# Fitting an antibody to a YbaB/EbfC protein

A proline sits in a loop with an aspartate beside it, offering a small nonpolar ring next to a negative charge. That loop, with nearby strands and a helix, forms our site on a YbaB/EbfC DNA-binding family protein from Rhodococcus.

Target sequence: MSASDQRVTEIVESVRTRLGALQDCVAALGVVSGTATSPDGLVRAEVDGNGALTGLWLAEALRGHHTRDVTASILATAHEAARVAAAERARLLGELRGALG

Starting antibody Fv: VH: EVQLQESGPSLVKPSQTLSLTCSVTGDSVSRLLLSWIRKFPGNKLEYMGYIDRFGSTYYHPSLKSRISITRDTSKNQHYLQLSSVTTEDTATYYCANRGFPYWGEGTLVTVSA VL: DIVLTQSPATLSVTPGDSVSLSCRASQSVSSFLHWYQQKSHESPRLLIKYADELESGIPSRFSGSGSGTDFTLSINSVETEDFGMYFCQQILQYPATFGGGTKLEIK

Predicted structure:
Amino acid sequence: MSASDQRVTEIVESVRTRLGALQDCVAALGVVSGTATSPDGLVRAEVDGNGALTGLWLAEALRGHHTRDVTASILATAHEAARVAAAERARLLGELRGALG
Amino acid sequence: EVQLQESGPSLVKPSQTLSLTCSVTGDSVSRLLLSWIRKFPGNKLEYMGYIDRFGSTYYHPSLKSRISITRDTSKNQHYLQLSSVTTEDTATYYCANRGFPYWGEGTLVTVSA
Amino acid sequence: DIVLTQSPATLSVTPGDSVSLSCRASQSVSSFLHWYQQKSHESPRLLIKYADELESGIPSRFSGSGSGTDFTLSINSVETEDFGMYFCQQILQYPATFGGGTKLEIK
């Protein structure tokens, strides 16, 4: 194999590796989600990559709380789930930027 | 009655990974929300993170690049790993469960050259 | 992060005195605040959950009050076993932050 042929082979392998990384990042972006559980364990929330609530689970022990307290816990937990999803999306976008680099 | 007990090395050198185990009795780690908390010299408490009954984790932002919380349901244990430690990580480490009614006894970890 | 500010930092009292410990949050935590006692070489002990609910097995001389940003732990007629550190913790959102503590010591 000549030195010229070896350089072409290395370039092609590098491009193929970068394309694979880009495809993996794009696929992962399509399934980003976030989940969180409240500190007392009574609320769990799930959101999609856009922050839309896709799941909410409430424990029976919440019956002993005022509705405003339950509302505050749900909101805090959903916001945490959204923060988790946003952080994962940001990480993937950073990986995508690096792959394009 | 849920009981929690921390174990692991009491001395860790800087740049190493701190590995602690919390052994659980009275319930399954698969049904618990388990947290790690540490108390610095000077009585400052810091919430480090959790693993919930579904396996989802939360890590404090200041630690998220260095921390891992996992569990082993067959041994009924959950674990803390904190990488690249410095002397500022010297603290008493506690495991605790949902609503924080149950705390382990704590284990003092000193990070020193 | 929600900052919890406890005051006073140290409270010196004689057994039999009644005292109040303050915890103030930087933003509303509704009723999602716990109080703990920690004695030397022990783990924290939950005293009051959800601002005002006395934990099972805790003496009735302990009580909690408050909602939103201002919370108080009260000890009616302090006993010698009550001396130690007291911490508040908010459990509304992560990180579930703690206050800096109040040391209750004998005068």

All structures and binding changes here are computed, reflecting a model's assessment of each variant's interface rather than measurements. Antibody residues carry H: (heavy) or L: (light) and are numbered sequentially along each chain, while target residues have no prefix. Each step modifies the template, the best design so far, and is compared with it.

## Step 1: H:L33S, H:D52G, H:F100P, L:I91L

Problem: What happens when three heavy-chain side chains shrink and a light-chain isoleucine becomes leucine?

Solution: Predicted binding is greatly reduced, and the model cannot place the antibody reliably. In the template, H:Leu33 rests against Thr37, while H:Asp52 hydrogen-bonds to Thr37 and forms a salt bridge with Arg44. H:Phe100 and L:Ile91 lie by Pro39. Losing the aspartate is a plausible cause, though it is not isolated.

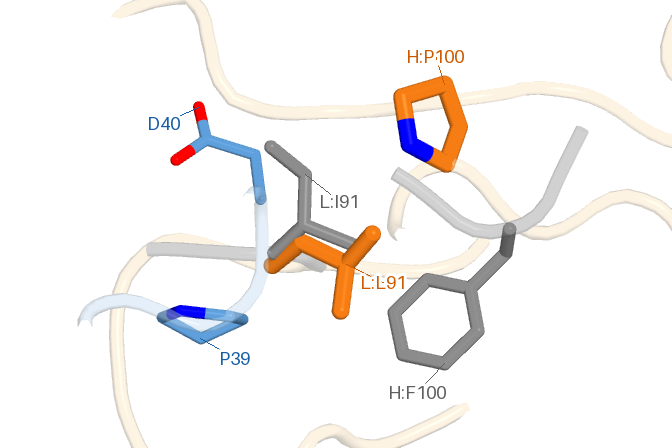
L:I91L and H:F100P, with old side chains in gray, new ones in orange, and target Pro39 and Asp40 in blue. These views use one predicted model apiece and draw its polar contacts as dashes; some don't hold up in repeat predictions, and the text doesn't count them.

## Step 2: L:F32Y, L:Y94T

Problem: How does adding a hydroxyl to one ring while trading another for threonine fare?

Solution: Predicted binding is improved, and this becomes the template. L:Tyr32 keeps the ring's contacts with Asp69 and Ser73 and adds a hydrogen bond to the Asp69 backbone. L:Thr94 gives up tyrosine's bonds to the Thr37 and Ser38 backbone and meets Glu80 instead. Elsewhere, H:Arg53 and H:Phe54 reach Trp57, suggesting that the antibody settles differently.

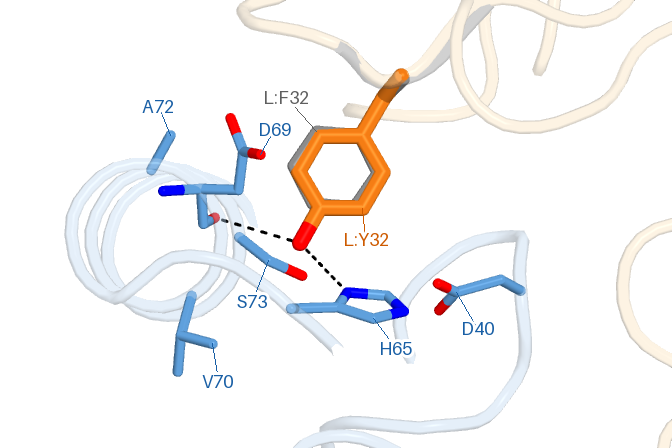
L:F32Y beside Asp69, Ala72 and Ser73.

## Step 3: H:Y50M, H:Y58H

Problem: What if two heavy-chain tyrosines become methionine and histidine?

Solution: The pair is predicted to be neutral, so the template stays. H:Met50 loses the hydrogen bond to the Thr37 backbone but lies against Thr37 and Pro39. H:His58 meets Ala36, where tyrosine only grazes Glu80. New packing may offset the lost bond.

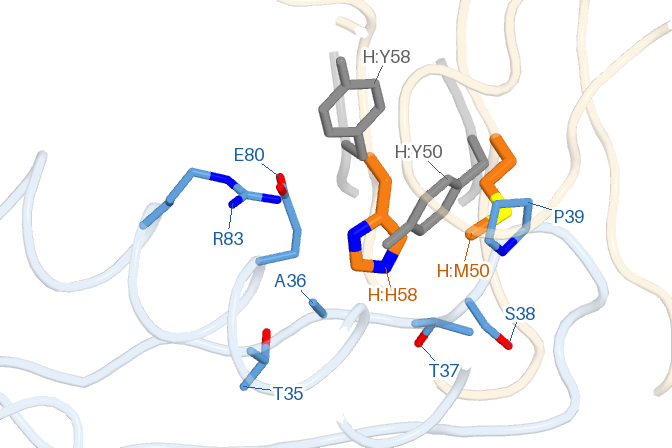
H:Y50M and H:Y58H with Ala36, Thr37, Pro39 and Glu80.

## Step 4: H:R53K, L:Y32F

Problem: What comes of exchanging one positive residue for another and removing the added hydroxyl?

Solution: Predicted binding is essentially unchanged, and neither replacement is kept. H:Lys53 still meets Trp57, and L:Phe32 retains its packing without the bond to Asp69. That bond seems dispensable, hinting that L:Y94T matters more in step 2.

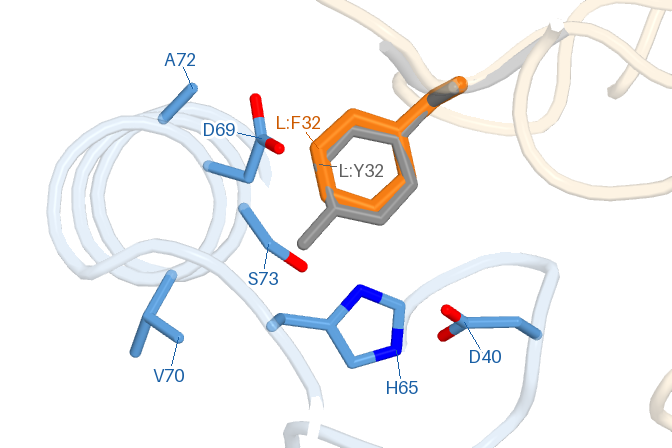
L:Y32F next to Asp69 and Ser73.

## Step 5: H:D52Y, H:R53M, H:Y58H, L:S31Y

Problem: How do two new tyrosines, a methionine and a histidine affect the interface?

Solution: The set is computed to be highly unfavorable, leaving no trustworthy model of the complex. It removes the H:Asp52 charge that pairs with Arg44 and the small L:Ser31 side chain that bonds to Asp69. Either loss could matter, but there are no new contacts to interpret.

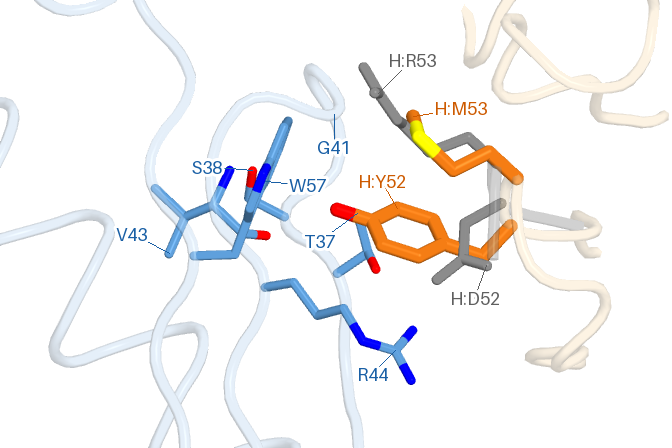
H:D52Y and H:R53M laid onto the template's pose, near Thr37, Arg44 and Trp57.

## Step 6: H:Y50I, H:G99L, L:S30L, L:Y50W

Problem: What does a more hydrophobic binding surface do?

Solution: It is predicted to be strongly deleterious, and the antibody's placement becomes uncertain. The replacements remove hydroxyls that bond to Thr37 (H:Tyr50), Asp69 (L:Ser30) and Asp40 (L:Tyr50). Leucine may also crowd the space where H:Gly99 approaches Pro39.

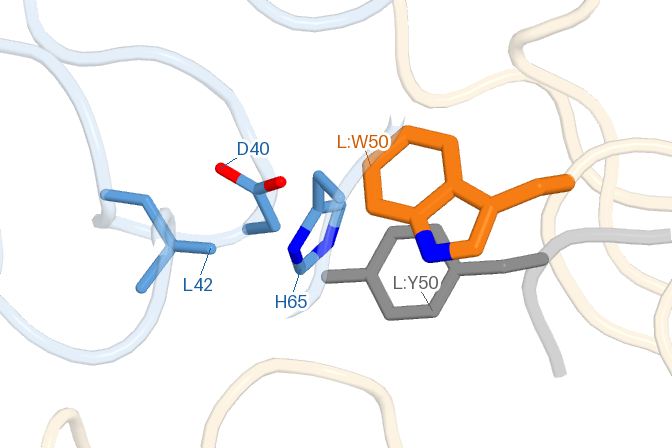
L:Y50W with Asp40, Leu42 and His65.

## Step 7: L:L92F, L:T94Y

Problem: How do two aromatic rings fare in the light chain's third binding loop?

Solution: Predicted binding is sharply reduced. L:Phe92 keeps leucine's contacts with Ala72 and Ala76 but loses Ser73, while L:Tyr94 leaves Glu80 for Ser38 and Pro39. H:Leu33 also slips off Thr37. Together with step 2, this suggests that smaller side chains here seat the antibody better.

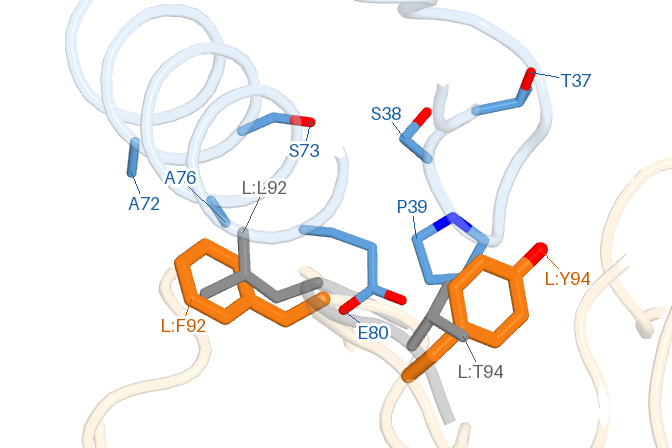
L:L92F and L:T94Y among Pro39, Ala72, Ala76 and Glu80.

## Step 8: H:R53H, L:Y50W

Problem: What follows when histidine replaces arginine and tryptophan replaces tyrosine?

Solution: The combination is computed to be very unfavorable. H:His53 keeps the Trp57 contact and adds Gly41. L:Trp50 stays against His65 but lacks tyrosine's hydrogen bond to Asp40, and L:Ser31 loses a bond to Asp69. Taking donors away from these acidic residues is a likely cost.

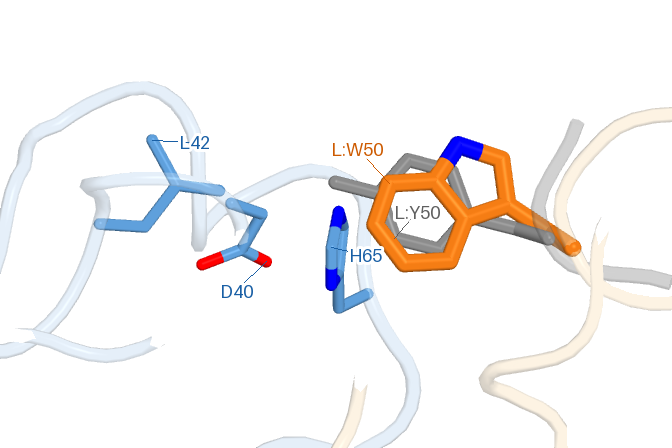
L:Y50W alongside Asp40 and His65.

## Step 9: H:Y58R, L:S31Y

Problem: What is the effect of an arginine near Glu80 and a tyrosine near Asp69?

Solution: Predicted binding is greatly reduced. H:Arg58 forms a salt bridge with Glu80, but L:Thr94 loses its contact there. L:Tyr31 bonds to Arg68 while giving up serine's hydrogen bonds to Asp69. The new interactions apparently fail to repay those they displace.

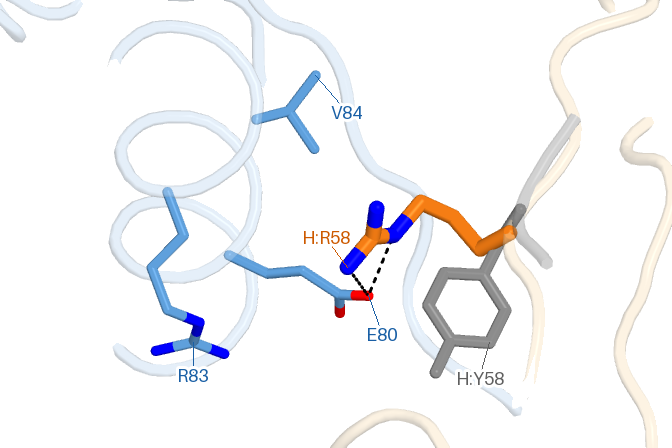
H:Y58R with Glu80, Arg83 and Val84.

## Step 10: H:Y50H, L:S31D

Problem: How do histidine and aspartate compare with two hydroxyl-bearing residues?

Solution: They are predicted to be deleterious. H:His50 only brushes Thr37, losing the backbone bond. L:Asp31 puts a negative charge beside Asp69, where serine offers hydrogen bonds, so repulsion probably contributes.

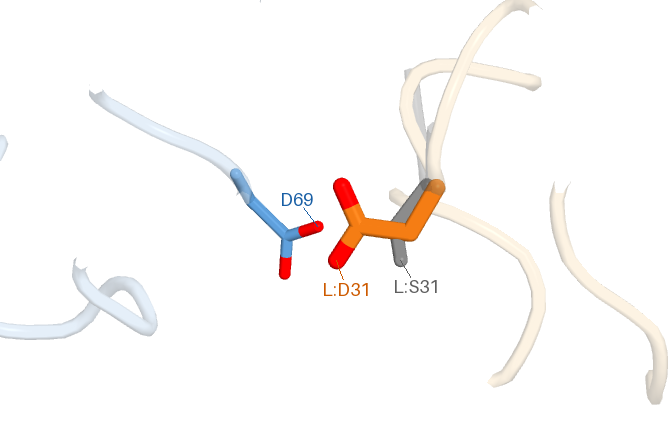
L:S31D beside Asp69.

## Step 11: H:R98S, L:I91L

Problem: What happens near the proline loop when arginine shrinks to serine and isoleucine becomes leucine?

Solution: The pair is computed to be favorable and enters the template. L:Leu91 contacts both Pro39 and Asp40, whereas isoleucine rests only on Pro39. H:Arg98 merely skims Asp40, so little is surrendered, and serine's contacts are similarly faint. Leucine's branching may fit the loop better, although either replacement could be responsible.

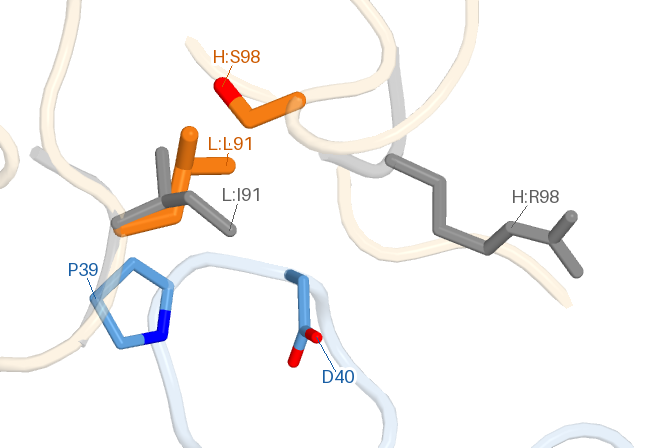
L:I91L and H:R98S around Pro39 and Asp40.

## Step 12: H:L32I, H:F54W, L:Q93A, L:A96V

Problem: What results from enlarging two nonpolar side chains, reshaping another and trimming a glutamine?

Solution: Predicted binding is improved, and all four carry forward. H:Trp54 sets a broader ring against Arg44 and Trp57, which suits both a cation and an aromatic neighbor. L:Val96 presses on Pro39, which alanine hardly reaches, and H:Gly99 gains a backbone-to-backbone hydrogen bond with that proline. These gains may outweigh losses such as the H:Ser56 bond to Arg44. H:Ile32 and L:Ala93 make little or no contact, so any contribution from them is unexplained.

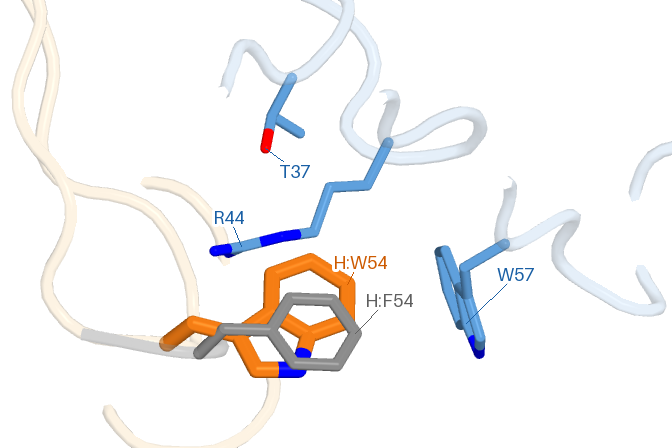
H:F54W with Thr37, Arg44 and Trp57.

## Step 13: H:W54L, L:Y50D, L:L91R, L:V96L

Problem: How does the interface respond to two new charges and two leucines?

Solution: This set is predicted to be strongly deleterious. L:Arg91 makes a salt bridge with Asp40, but L:Asp50 abandons Asp40 and His65, and H:Leu54 no longer reaches Trp57. L:Leu96 still touches Pro39, yet the H:Gly99 backbone bond disappears. The salt bridge seems insufficient against such widespread losses.

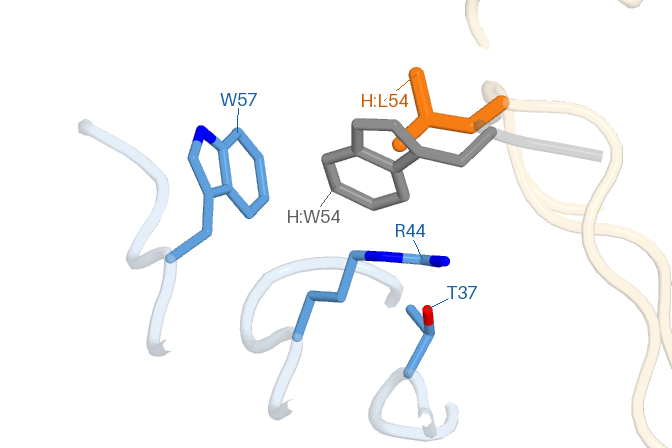
H:W54L near Arg44 and Trp57.

## Step 14: H:Y50R, L:V96Y

Problem: What do an arginine by Thr37 and a tyrosine by Pro39 bring?

Solution: Predicted binding is reduced. H:Arg50 preserves the bond to the Thr37 backbone but not the ring's packing. L:Tyr96 stays on Pro39, while L:Leu91 shifts from Asp40 to Pro39 and H:Leu33 loses Gly41. The extra bulk may disturb the fit around the loop.

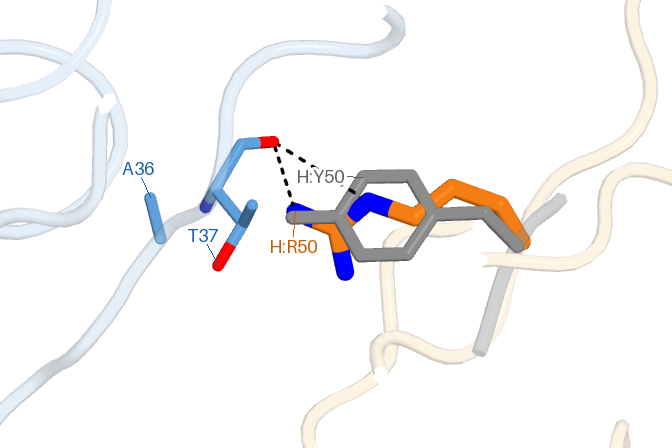
H:Y50R beside Ala36 and Thr37.

## Step 15: H:D52L, L:L91F

Problem: What if aspartate becomes similarly sized leucine, and a leucine becomes aromatic?

Solution: The result is computed to be highly unfavorable, with no dependable binding arrangement. H:Leu52 cannot reproduce aspartate's polar bonds to Thr37 and Arg44, and L:Phe91 may crowd Asp40. The two effects cannot be separated.

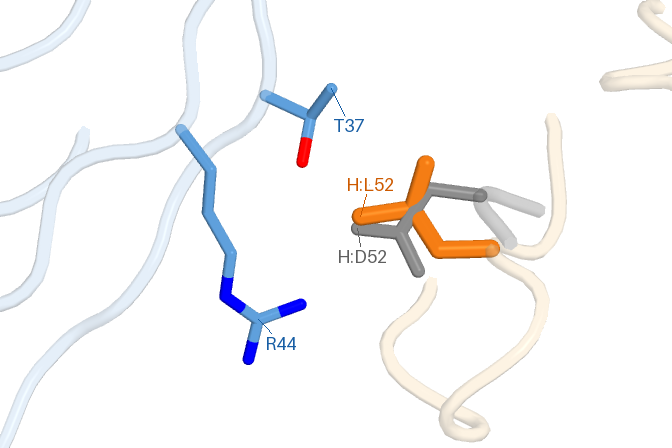
H:D52L laid onto the template's pose, with Thr37 and Arg44.

## The final design

The best design comes from step 12 and carries H:L32I, H:F54W, H:R98S, L:F32Y, L:I91L, L:Q93A, L:Y94T and L:A96V. Its predicted binding is greatly improved over the start, and its interface is modelled with confidence.

Final sequence: VH: EVQLQESGPSLVKPSQTLSLTCSVTGDSVSRILLSWIRKFPGNKLEYMGYIDRWGSTYYHPSLKSRISITRDTSKNQHYLQLSSVTTEDTATYYCANSGFPYWGEGTLVTVSA VL: DIVLTQSPATLSVTPGDSVSLSCRASQSVSSYLHWYQQKSHESPRLLIKYADELESGIPSRFSGSGSGTDFTLSINSVETEDFGMYFCQQLLATPVTFGGGTKLEIK

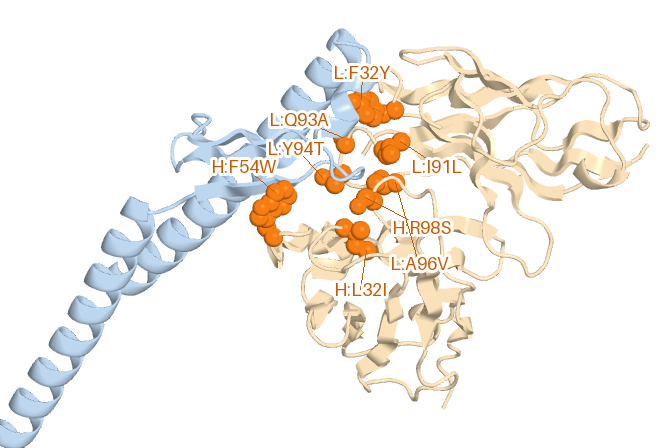
The final complex, with the target pale blue, the antibody pale orange and side chains that differ from the start as orange spheres.

## What this target wants

Because the replacements come in groups, single-position preferences remain inferences. On the strands, the predictions favor H:Asp52 against Thr37 and Arg44, and a large aromatic such as H:Trp54 against Arg44 and Trp57. Every variant lacking that aspartate loses reliable placement.

Around Pro39 and Asp40, they favor moderate aliphatic residues (L:Leu91, L:Val96), the unobstructed backbone of H:Gly99 and the hydroxyl of L:Tyr50. Along the helix, they favor small donors (L:Ser30, L:Ser31) for Asp69, either tyrosine or phenylalanine at L:32, L:Leu92 over the alanines and compact L:Thr94 near Glu80.

The predictions argue against a negative charge beside Asp69, bulky rings at L:91, L:92, L:94 or L:96, and new salt bridges gained at the expense of existing hydrogen bonds and packing.